Designing an antibody Fv against a Corynebacterium DUF4284 protein

The target is a putative DUF4284 family protein from Corynebacterium. Its site is an acidic, tyrosine-rich surface of loops, strands and helices.

Target sequence: MSAHTEPVSIWVGDFASEAELEGYLAIDYSEIHDDDDFLASAFTQDFEIEYYDEDCREAYRAEIGGLSWQELVEPLSYAEYFADQIPDTIDEKTCVIAVYNLAFDGHITHKNGVVFVGCYEYHR

Starting Fv: VH: QVQLVQSGGEVKKPGASVKVSCKASGYIFLGYTISWVRQAPGQGLEWMGWINPRIGYTNYEQKFQGRVTMTTDTSTGTAYMELRSLTSDDTAVYYCARTFRLGGTSLNRRYFDVWGQGTTVTVSS VL: DIQLTQSPDSLAVSLGERATINCKSSQSYLEDPLILKRIAWYQQKPGQPPKLLIYWGNKLASGVPDRFSGSGSGTDFTLTISSLQAEDVAVYYCQQREVMSYTFGGGTKVDIK

Structure prediction before any mutation:
Amino acid sequence: MSAHTEPVSIWVGDFASEAELEGYLAIDYSEIHDDDDFLASAFTQDFEIEYYDEDCREAYRAEIGGLSWQELVEPLSYAEYFADQIPDTIDEKTCVIAVYNLAFDGHITHKNGVVFVGCYEYHR
Amino acid sequence: QVQLVQSGGEVKKPGASVKVSCKASGYIFLGYTISWVRQAPGQGLEWMGWINPRIGYTNYEQKFQGRVTMTTDTSTGTAYMELRSLTSDDTAVYYCARTFRLGGTSLNRRYFDVWGQGTTVTVSS
Amino acid sequence: DIQLTQSPDSLAVSLGERATINCKSSQSYLEDPLILKRIAWYQQKPGQPPKLLIYWGNKLASGVPDRFSGSGSGTDFTLTISSLQAEDVAVYYCQQREVMSYTFGGGTKVDIK
């Protein structure tokens, strides 16, 4: 019996430090005054993502350059299900952002040096 | 002061259900997920699942899928965990814990920084 | 699924001496830049809930004394107490995080020799 599959959406980027990547992804929860408050990050604004669950996100900055996009993705959770489908592109990208259980539609593929790679499948 | 205060201990018979509450105070309830972790007598910690109170999303450990329901009441800042079809193997202390995401910029900072005091559930025939 | 094996199950250490607790993951993270970000350590004293000590494998949680440290590479992670104090008698748990789920080690009991 096949397992249930879920989507994972992948971006790559080039940030000068882990702190800059963290700032790009940061959502300021201290501004919540009630449950109607909008929460956004630079990332969700760039790609017009209305909402995603941060508890279903992984992201990191590689310590060395020259890795292909496929190599950047390999350390991610469940990467055995999708890493071989990631383009083997080598460029200046050193960062990966993965959002699990989100099927991003790709209406914006590039913004501020961050590139949407694709939506893939994994299962638990 | 950030605080998670749990409901009192319970004694249940096999086949019954238990619902444990976890009252949060001192922080923005909607900004953090709540995990439930249990500990059988003399045993280690076992993660059961989490709930995101902003949207009501849950993620349950496979072992508990179908037997557990996690909910929140955002108006009171309270999380609940209900475990059904209890057996003696479910005798444990049940903890709620807040998943830390603040620090302004925290990436992958999803660990349990504040814990409730624990609720002892005893299942005996 | 990931399993964490802690060793030893228990140890006794003289006051002021070094205590070392090991945690081994069933999943290999070769030169994985996420390796430390997946690991946390908790302290649990008798009759109390667990308390976060270390996150990201080597970062001290607020209020944790600097005699505690964490390290690791590959599948092997270590919690070190450089100079054991009486208040450090507890059970210590490692935890590994996947994107949406968590696994705890079996625990290591630390006592004074």
């Amino acid at each position: 019996m096949s397992a249930h599959t879920e989507p994972v959406s992948i971006w790559v980027g080039d940030f000068a430090s882990e702190a800059e990547l963290e700032g790009y992804l940061a959502i300021d929860y201290s501004e919540i005054h009630d449950d109607d408050d909008f929460l956004a990050s630079a990332f969700t604004q760039d790609f017009e993502i209305e909402y995603y669950d941060e508890d279903c996100r992984e992201a990191y900055r590689a310590e060395i350059g020259g890795l292909s996009w496929q190599e950047l993705v390999e350390p991610l959770s469940y990467a055995e299900y999708f890493a071989d489908q990631i383009p083997d592109t080598i460029d200046e990208k050193t960062c990966v952002i993965a959002v699990y259980n989100l099927a991003f539609d790709g209406h914006i593929t590039h913004k501020n040096g961050v590139v949407f790679v694709g939506c893939y499948e994994y299962h638990r | 002061q950030v605080q998670l205060v749990q409901s009192g201990g319970e004694v249940k018979k096999p086949g019954a259900s238990v619902k444990v509450s976890c009252k949060a105070s001192g922080y923005i309830f909607l900004g953090y997920t709540i995990s439930w972790v249990r500990q059988a007598p003399g045993q280690g910690l076992e993660w059961m699942g989490w709930i995101n109170p902003r949207i009501g999303y849950t993620n349950y450990e496979q072992k508990f899928q179908g037997r557990v329901t996690m909910t929140t009441d955002t108006s009171t800042g309270t999380a609940y965990m209900e475990l059904r079809s209890l057996t003696s193997d479910d005798t444990a202390v049940y903890y709620c814990a807040r998943t830390f995401r603040l620090g302004g910029t925290s990436l992958n900072r999803r660990y349990f920084d504040v814990w409730g005091q624990g609720t002892t559930v005893t299942v005996s025939s | 699924d990931i399993q964490l094996t802690q060793s030893p199950d228990s140890l006794a250490v003289s006051l002021g001496e070094r205590a070392t607790i090991n945690c081994k993951s069933s999943q290999s993270y070769l030169e994985d830049p996420l390796i430390l970000k997946r690991i946390a350590w908790y302290q649990q004293k008798p009759g109390q809930p667990p308390k976060l000590l270390i996150y990201w494998g080597n970062k001290l949680a607020s209020g944790v004394p600097d005699r505690f440290s964490g390290s690791g590479s590959g599948t092997d992670f270590t919690l070190t107490i450089s100079s054991l104090q009486a208040e450090d008698v507890a059970v210590y748990y490692c935890q590994q995080r996947e994107v949406m789920s968590y696994t705890f080690g079996g625990g290591t009991k630390v006592d004074i020799k």

All structures and binding outcomes here are computed, and none is measured. Binder residues are marked VH or VL, and numbering is sequential along each chain. Each mutant is compared with its parent, the best design so far.

What does VH Asn108Ser do in CDR-H3?

Result: It is predicted to be neutral, and the parent stays. The asparagine only grazes target Arg57 and Glu58, and serine makes no lasting contact, so there seems little to lose.

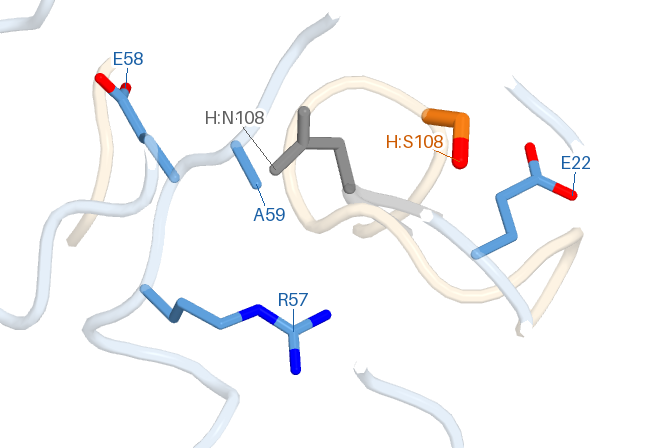
VH Asn108Ser, with the old side chain gray, the new one orange, and target Glu22, Arg57, Glu58 and Ala59 blue. Only one of the repeated predictions is pictured each time, with dashes for its possible hydrogen bonds; the text goes by what most predictions agree on, which may be fewer bonds.

How does VH Leu102Gln, in the same loop, fare?

Result: This mutant is predicted to bind better and becomes the parent. Leucine has no stable partner, whereas glutamine rests against target Tyr29. A polar amide may suit this acidic neighborhood better, though contacts also rearrange in CDR-H1 and CDR-H2.

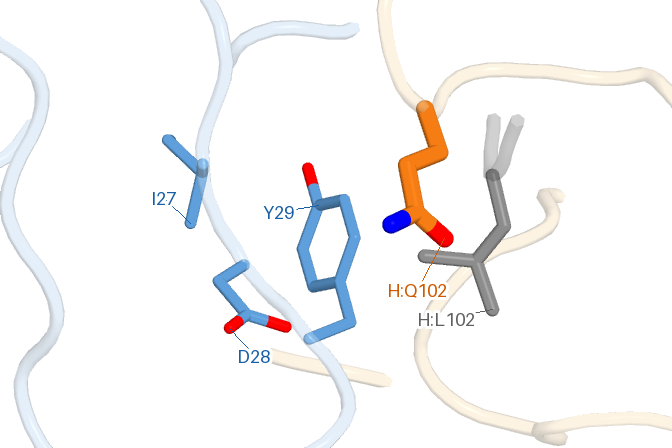
VH Leu102Gln with target Ile27, Asp28 and Tyr29.

What follows from VL Glu98Asp in CDR-L3?

Result: The mutation is predicted to stabilize the complex and is kept. Glutamate merely brushes target Glu58 and Ser77, while aspartate packs against target Tyr78 and hydrogen-bonds to it. The charge is unchanged, so the shorter side chain probably places its carboxylate better.

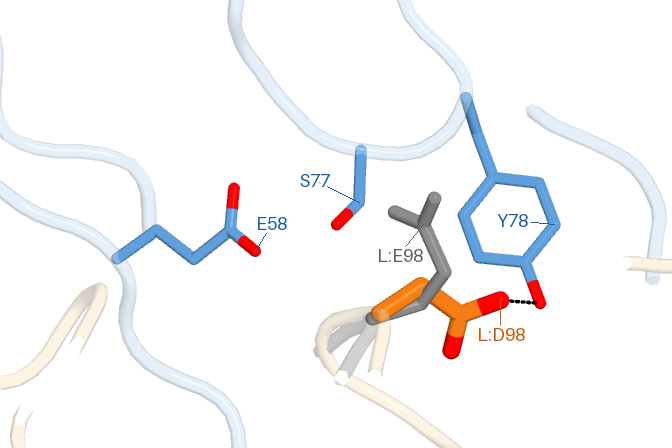
VL Glu98Asp with target Glu58, Ser77 and Tyr78.

What about VL Val99Phe, one position along?

Result: It is predicted to be strongly deleterious and is dropped. Valine nestles among target Cys56, Glu58, Ser77, Tyr78 and Tyr100, with a backbone hydrogen bond to Ser77. The mutant cannot be placed reliably, so its contacts are unknown, but the ring is plausibly too bulky.

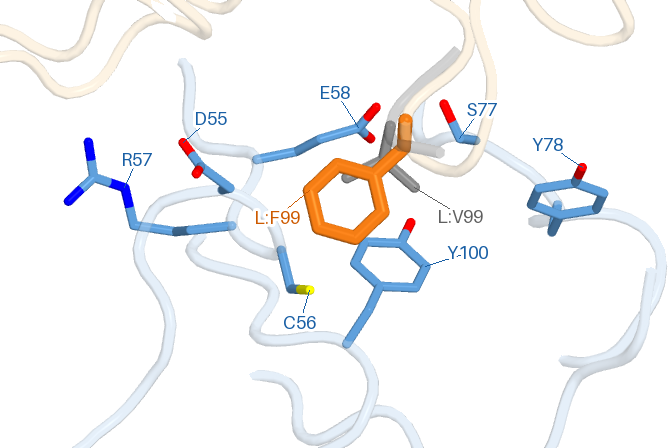
VL Val99Phe with target Cys56, Glu58, Ser77, Tyr78 and Tyr100.

How do VH Leu30Val in CDR-H1 and VH Thr105Ala in CDR-H3 act together?

Result: The pair is predicted to be beneficial, and both carry forward. VH residue 30 trades packing against target Ile32 for a light touch on Tyr29. The threonine lies against target Glu18, Leu21 and Glu22, while alanine keeps only Leu21. Smaller side chains may fit more easily, but the contacts do not explain the gain, and neither mutation can be credited alone.

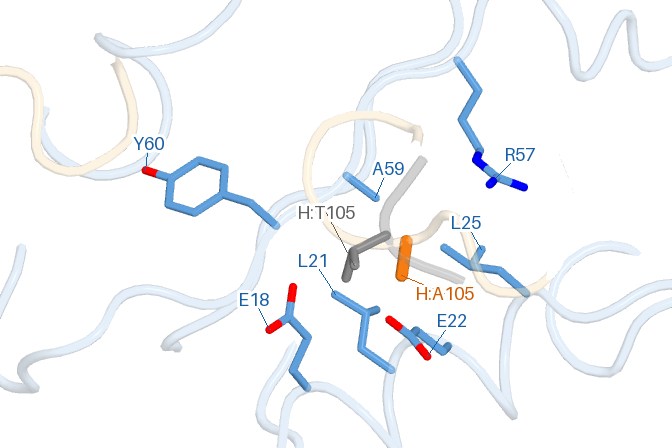
VH Thr105Ala with target Glu18, Leu21 and Glu22.

What happens with VH Gly104Pro and VH Arg110His, both in CDR-H3?

Result: Predicted binding is about the same, so the parent stays. Proline loses glycine's backbone hydrogen bond to target Arg57, and histidine gives up arginine's hold on target Asp55. New hydrogen bonds, from VL Tyr29 to target Glu80 and from VL Arg97 to the target Asp55 backbone, may compensate.

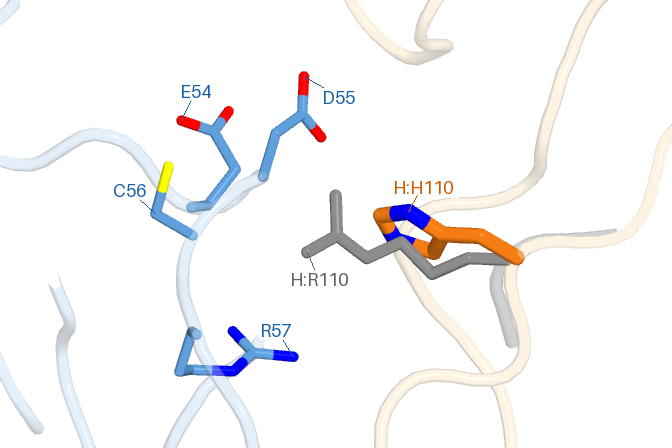
VH Arg110His with target Glu54, Asp55, Cys56 and Arg57.

What comes of VH Tyr57Gln in CDR-H2 with VL Asp98Glu in CDR-L3?

Result: The pair is predicted to destabilize the complex greatly and is discarded. Glutamine loses the ring's packing against target Tyr51, and glutamate leaves target Tyr78 for a hydrogen bond to Ser77. Undoing the earlier gain at VL position 98 probably costs something, and losing the ring may add to it.

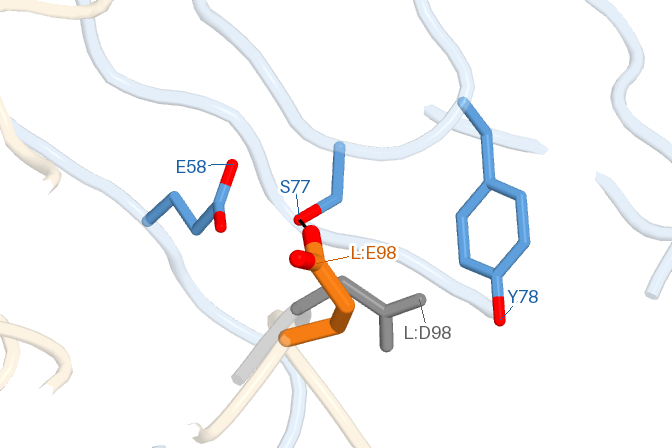
VL Asp98Glu with target Glu58, Ser77 and Tyr78.

How does the complex respond to VH Arg101Leu in CDR-H3 and VL Arg38Leu in CDR-L1?

Result: The mutant is predicted to bind far worse, and both arginines stay. VH Arg101 forms salt bridges with target Glu54 and Asp55 and a hydrogen bond to Tyr29, whereas leucine offers only packing. VL Arg38 pairs with target Glu58 and hydrogen-bonds to Ser77 and the Pro75 backbone, all lost with leucine. Leaving these acids without their positive partners is the likely cause, though each mutation's share is unknown.

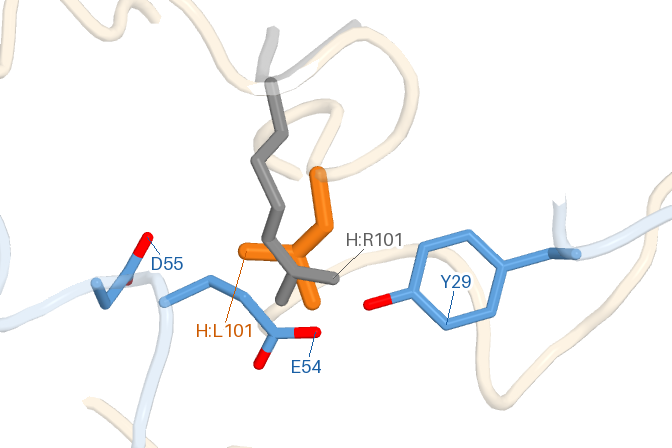
VH Arg101Leu with target Tyr29, Glu54 and Asp55.

What do VH Thr33Ser in CDR-H1 and VL Asp32His in CDR-L1 do?

Result: Together they are predicted to stabilize the complex, giving a new parent. Serine loses threonine's hydrogen bond to target Asp55, and histidine sits against target Pro75 just as aspartate does. The contacts leave the gain unexplained. Removing a negative charge near an acidic surface may help, but that mutation is not tested alone.

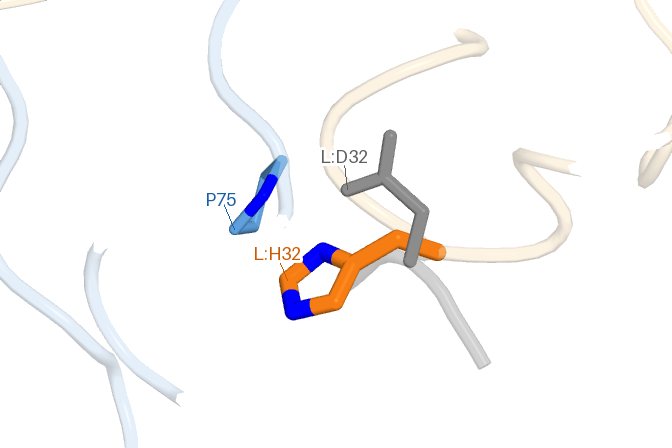
VL Asp32His with target Pro75.

What is the effect of VH Ile55Val in CDR-H2?

Result: It is predicted to be neutral and is not adopted. Isoleucine leans on target Asp53, while the shorter valine only skims Asp37 and Tyr52. Gains elsewhere, including a salt bridge from VH Arg110 to target Asp55, may offset the lost packing.

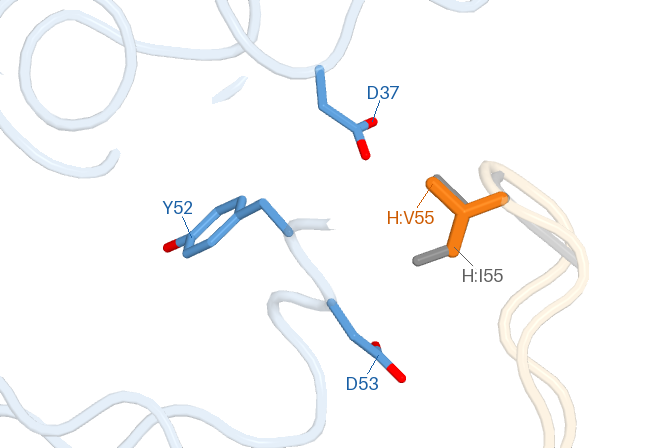
VH Ile55Val with target Asp37, Tyr52 and Asp53.

How do VH Gly31Asp in CDR-H1 and VH Tyr57Phe in CDR-H2 fare?

Result: They are predicted to be strongly deleterious, and the parent stands. Phenylalanine preserves the tyrosine's packing, now against target Asp53. Glycine lightly touches target Tyr29, but aspartate finds no partner, and neighboring CDR-H1 residues lose contact with target Tyr29 and Ser30. The acidic site may repel the added charge, although the missing hydroxyl could also matter.

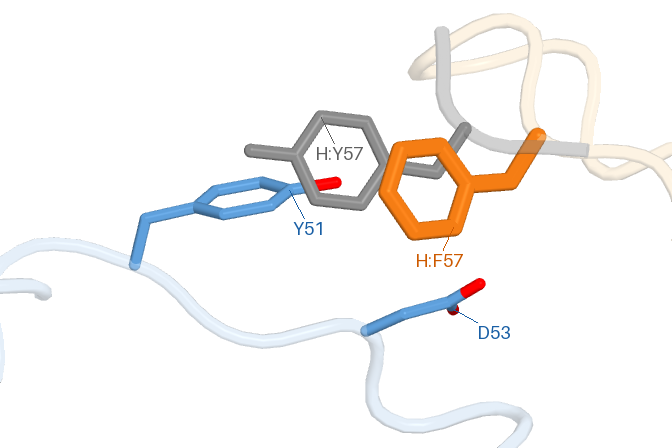
VH Tyr57Phe with target Tyr51 and Asp53.

What about VH Ile28Leu in CDR-H1 with VH Arg110Gln in CDR-H3?

Result: The mutant is predicted to bind about as well as the parent, which stays. Leucine covers target Tyr29 and Ser30 as isoleucine does. Glutamine loses arginine's hydrogen bonds to the backbone of target Glu54, Asp55 and Arg57, suggesting that these are dispensable or offset by a new bond from VH Ser33 to target Asp55.

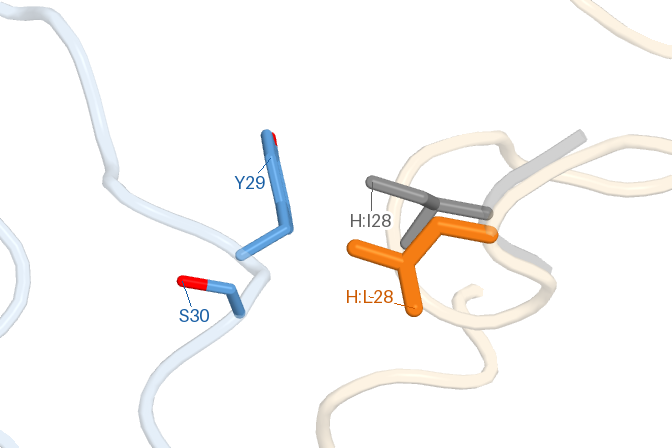
VH Ile28Leu with target Tyr29 and Ser30.

What follows from VH Asn59Val in CDR-H2 and VH Arg110Pro in CDR-H3?

Result: The pair is predicted to destabilize the complex severely and is dropped. Valine loses asparagine's hydrogen bond to target Arg124, proline keeps none of arginine's contacts, and the binder shifts on the target. Since mutants with histidine or glutamine at VH position 110 are tolerated, proline's backbone constraint or the lost asparagine bond is a likelier cause than the missing arginine.

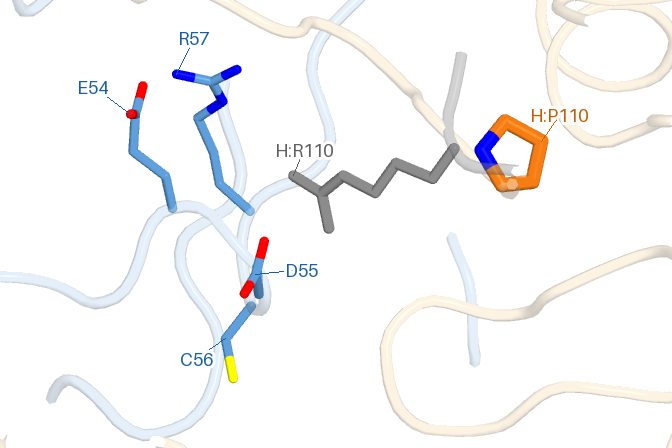
VH Arg110Pro with target Glu54, Asp55, Cys56 and Arg57.

What happens with VH Gly104Ala in CDR-H3 and VL Arg97His in CDR-L3?

Result: The predicted effect is neutral, and neither is kept. Alanine, like glycine, only grazes target Arg57, and histidine loses just a faint contact with target Glu58. Both positions appear peripheral.

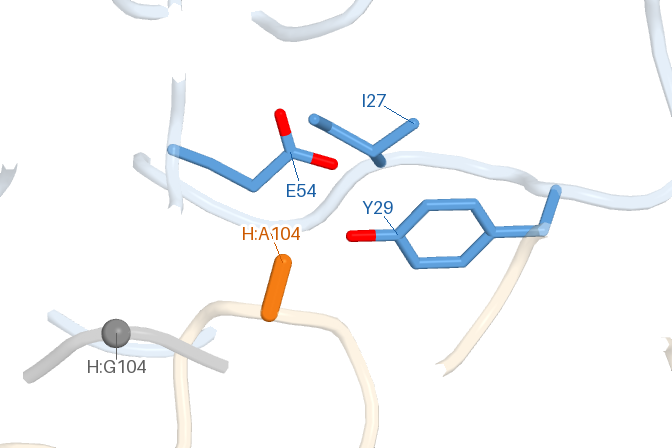
VH Gly104Ala, with the old binder laid onto the new pose, and target Ile27, Tyr29 and Glu54.

The best design carries VH Leu30Val, Thr33Ser, Leu102Gln and Thr105Ala with VL Asp32His and Glu98Asp. It is predicted to bind far better than the start, through a confidently modelled interface.

Final Fv: VH: QVQLVQSGGEVKKPGASVKVSCKASGYIFVGYSISWVRQAPGQGLEWMGWINPRIGYTNYEQKFQGRVTMTTDTSTGTAYMELRSLTSDDTAVYYCARTFRQGGASLNRRYFDVWGQGTTVTVSS VL: DIQLTQSPDSLAVSLGERATINCKSSQSYLEHPLILKRIAWYQQKPGQPPKLLIYWGNKLASGVPDRFSGSGSGTDFTLTISSLQAEDVAVYYCQQRDVMSYTFGGGTKVDIK

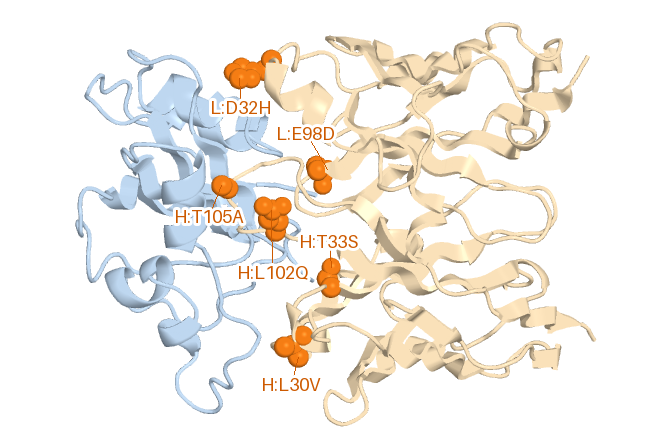
The final complex, with the target pale blue, the binder pale orange and side chains that differ from the start as orange spheres.

The predictions favor positive partners for the target's acids: VH Arg101 for target Glu54 and Asp55, and VL Arg38 for target Glu58. Around target Tyr78, they favor a short aspartate at VL position 98 and a compact valine at VL position 99. In CDR-H2, VH Trp50, Asn52 and Arg54 also engage the acidic loop, though they are untested.

Glutamine is preferred to leucine at VH position 102. On the weaker evidence of paired mutations, the predictions favor small side chains at VH positions 30, 33 and 105, histidine at VL position 32, and keeping VH Tyr57 and Asn59. They argue against a bulky ring at VL position 99, against making both salt-bridging arginines hydrophobic and, less certainly, against an acid at VH position 31 or proline at VH position 110.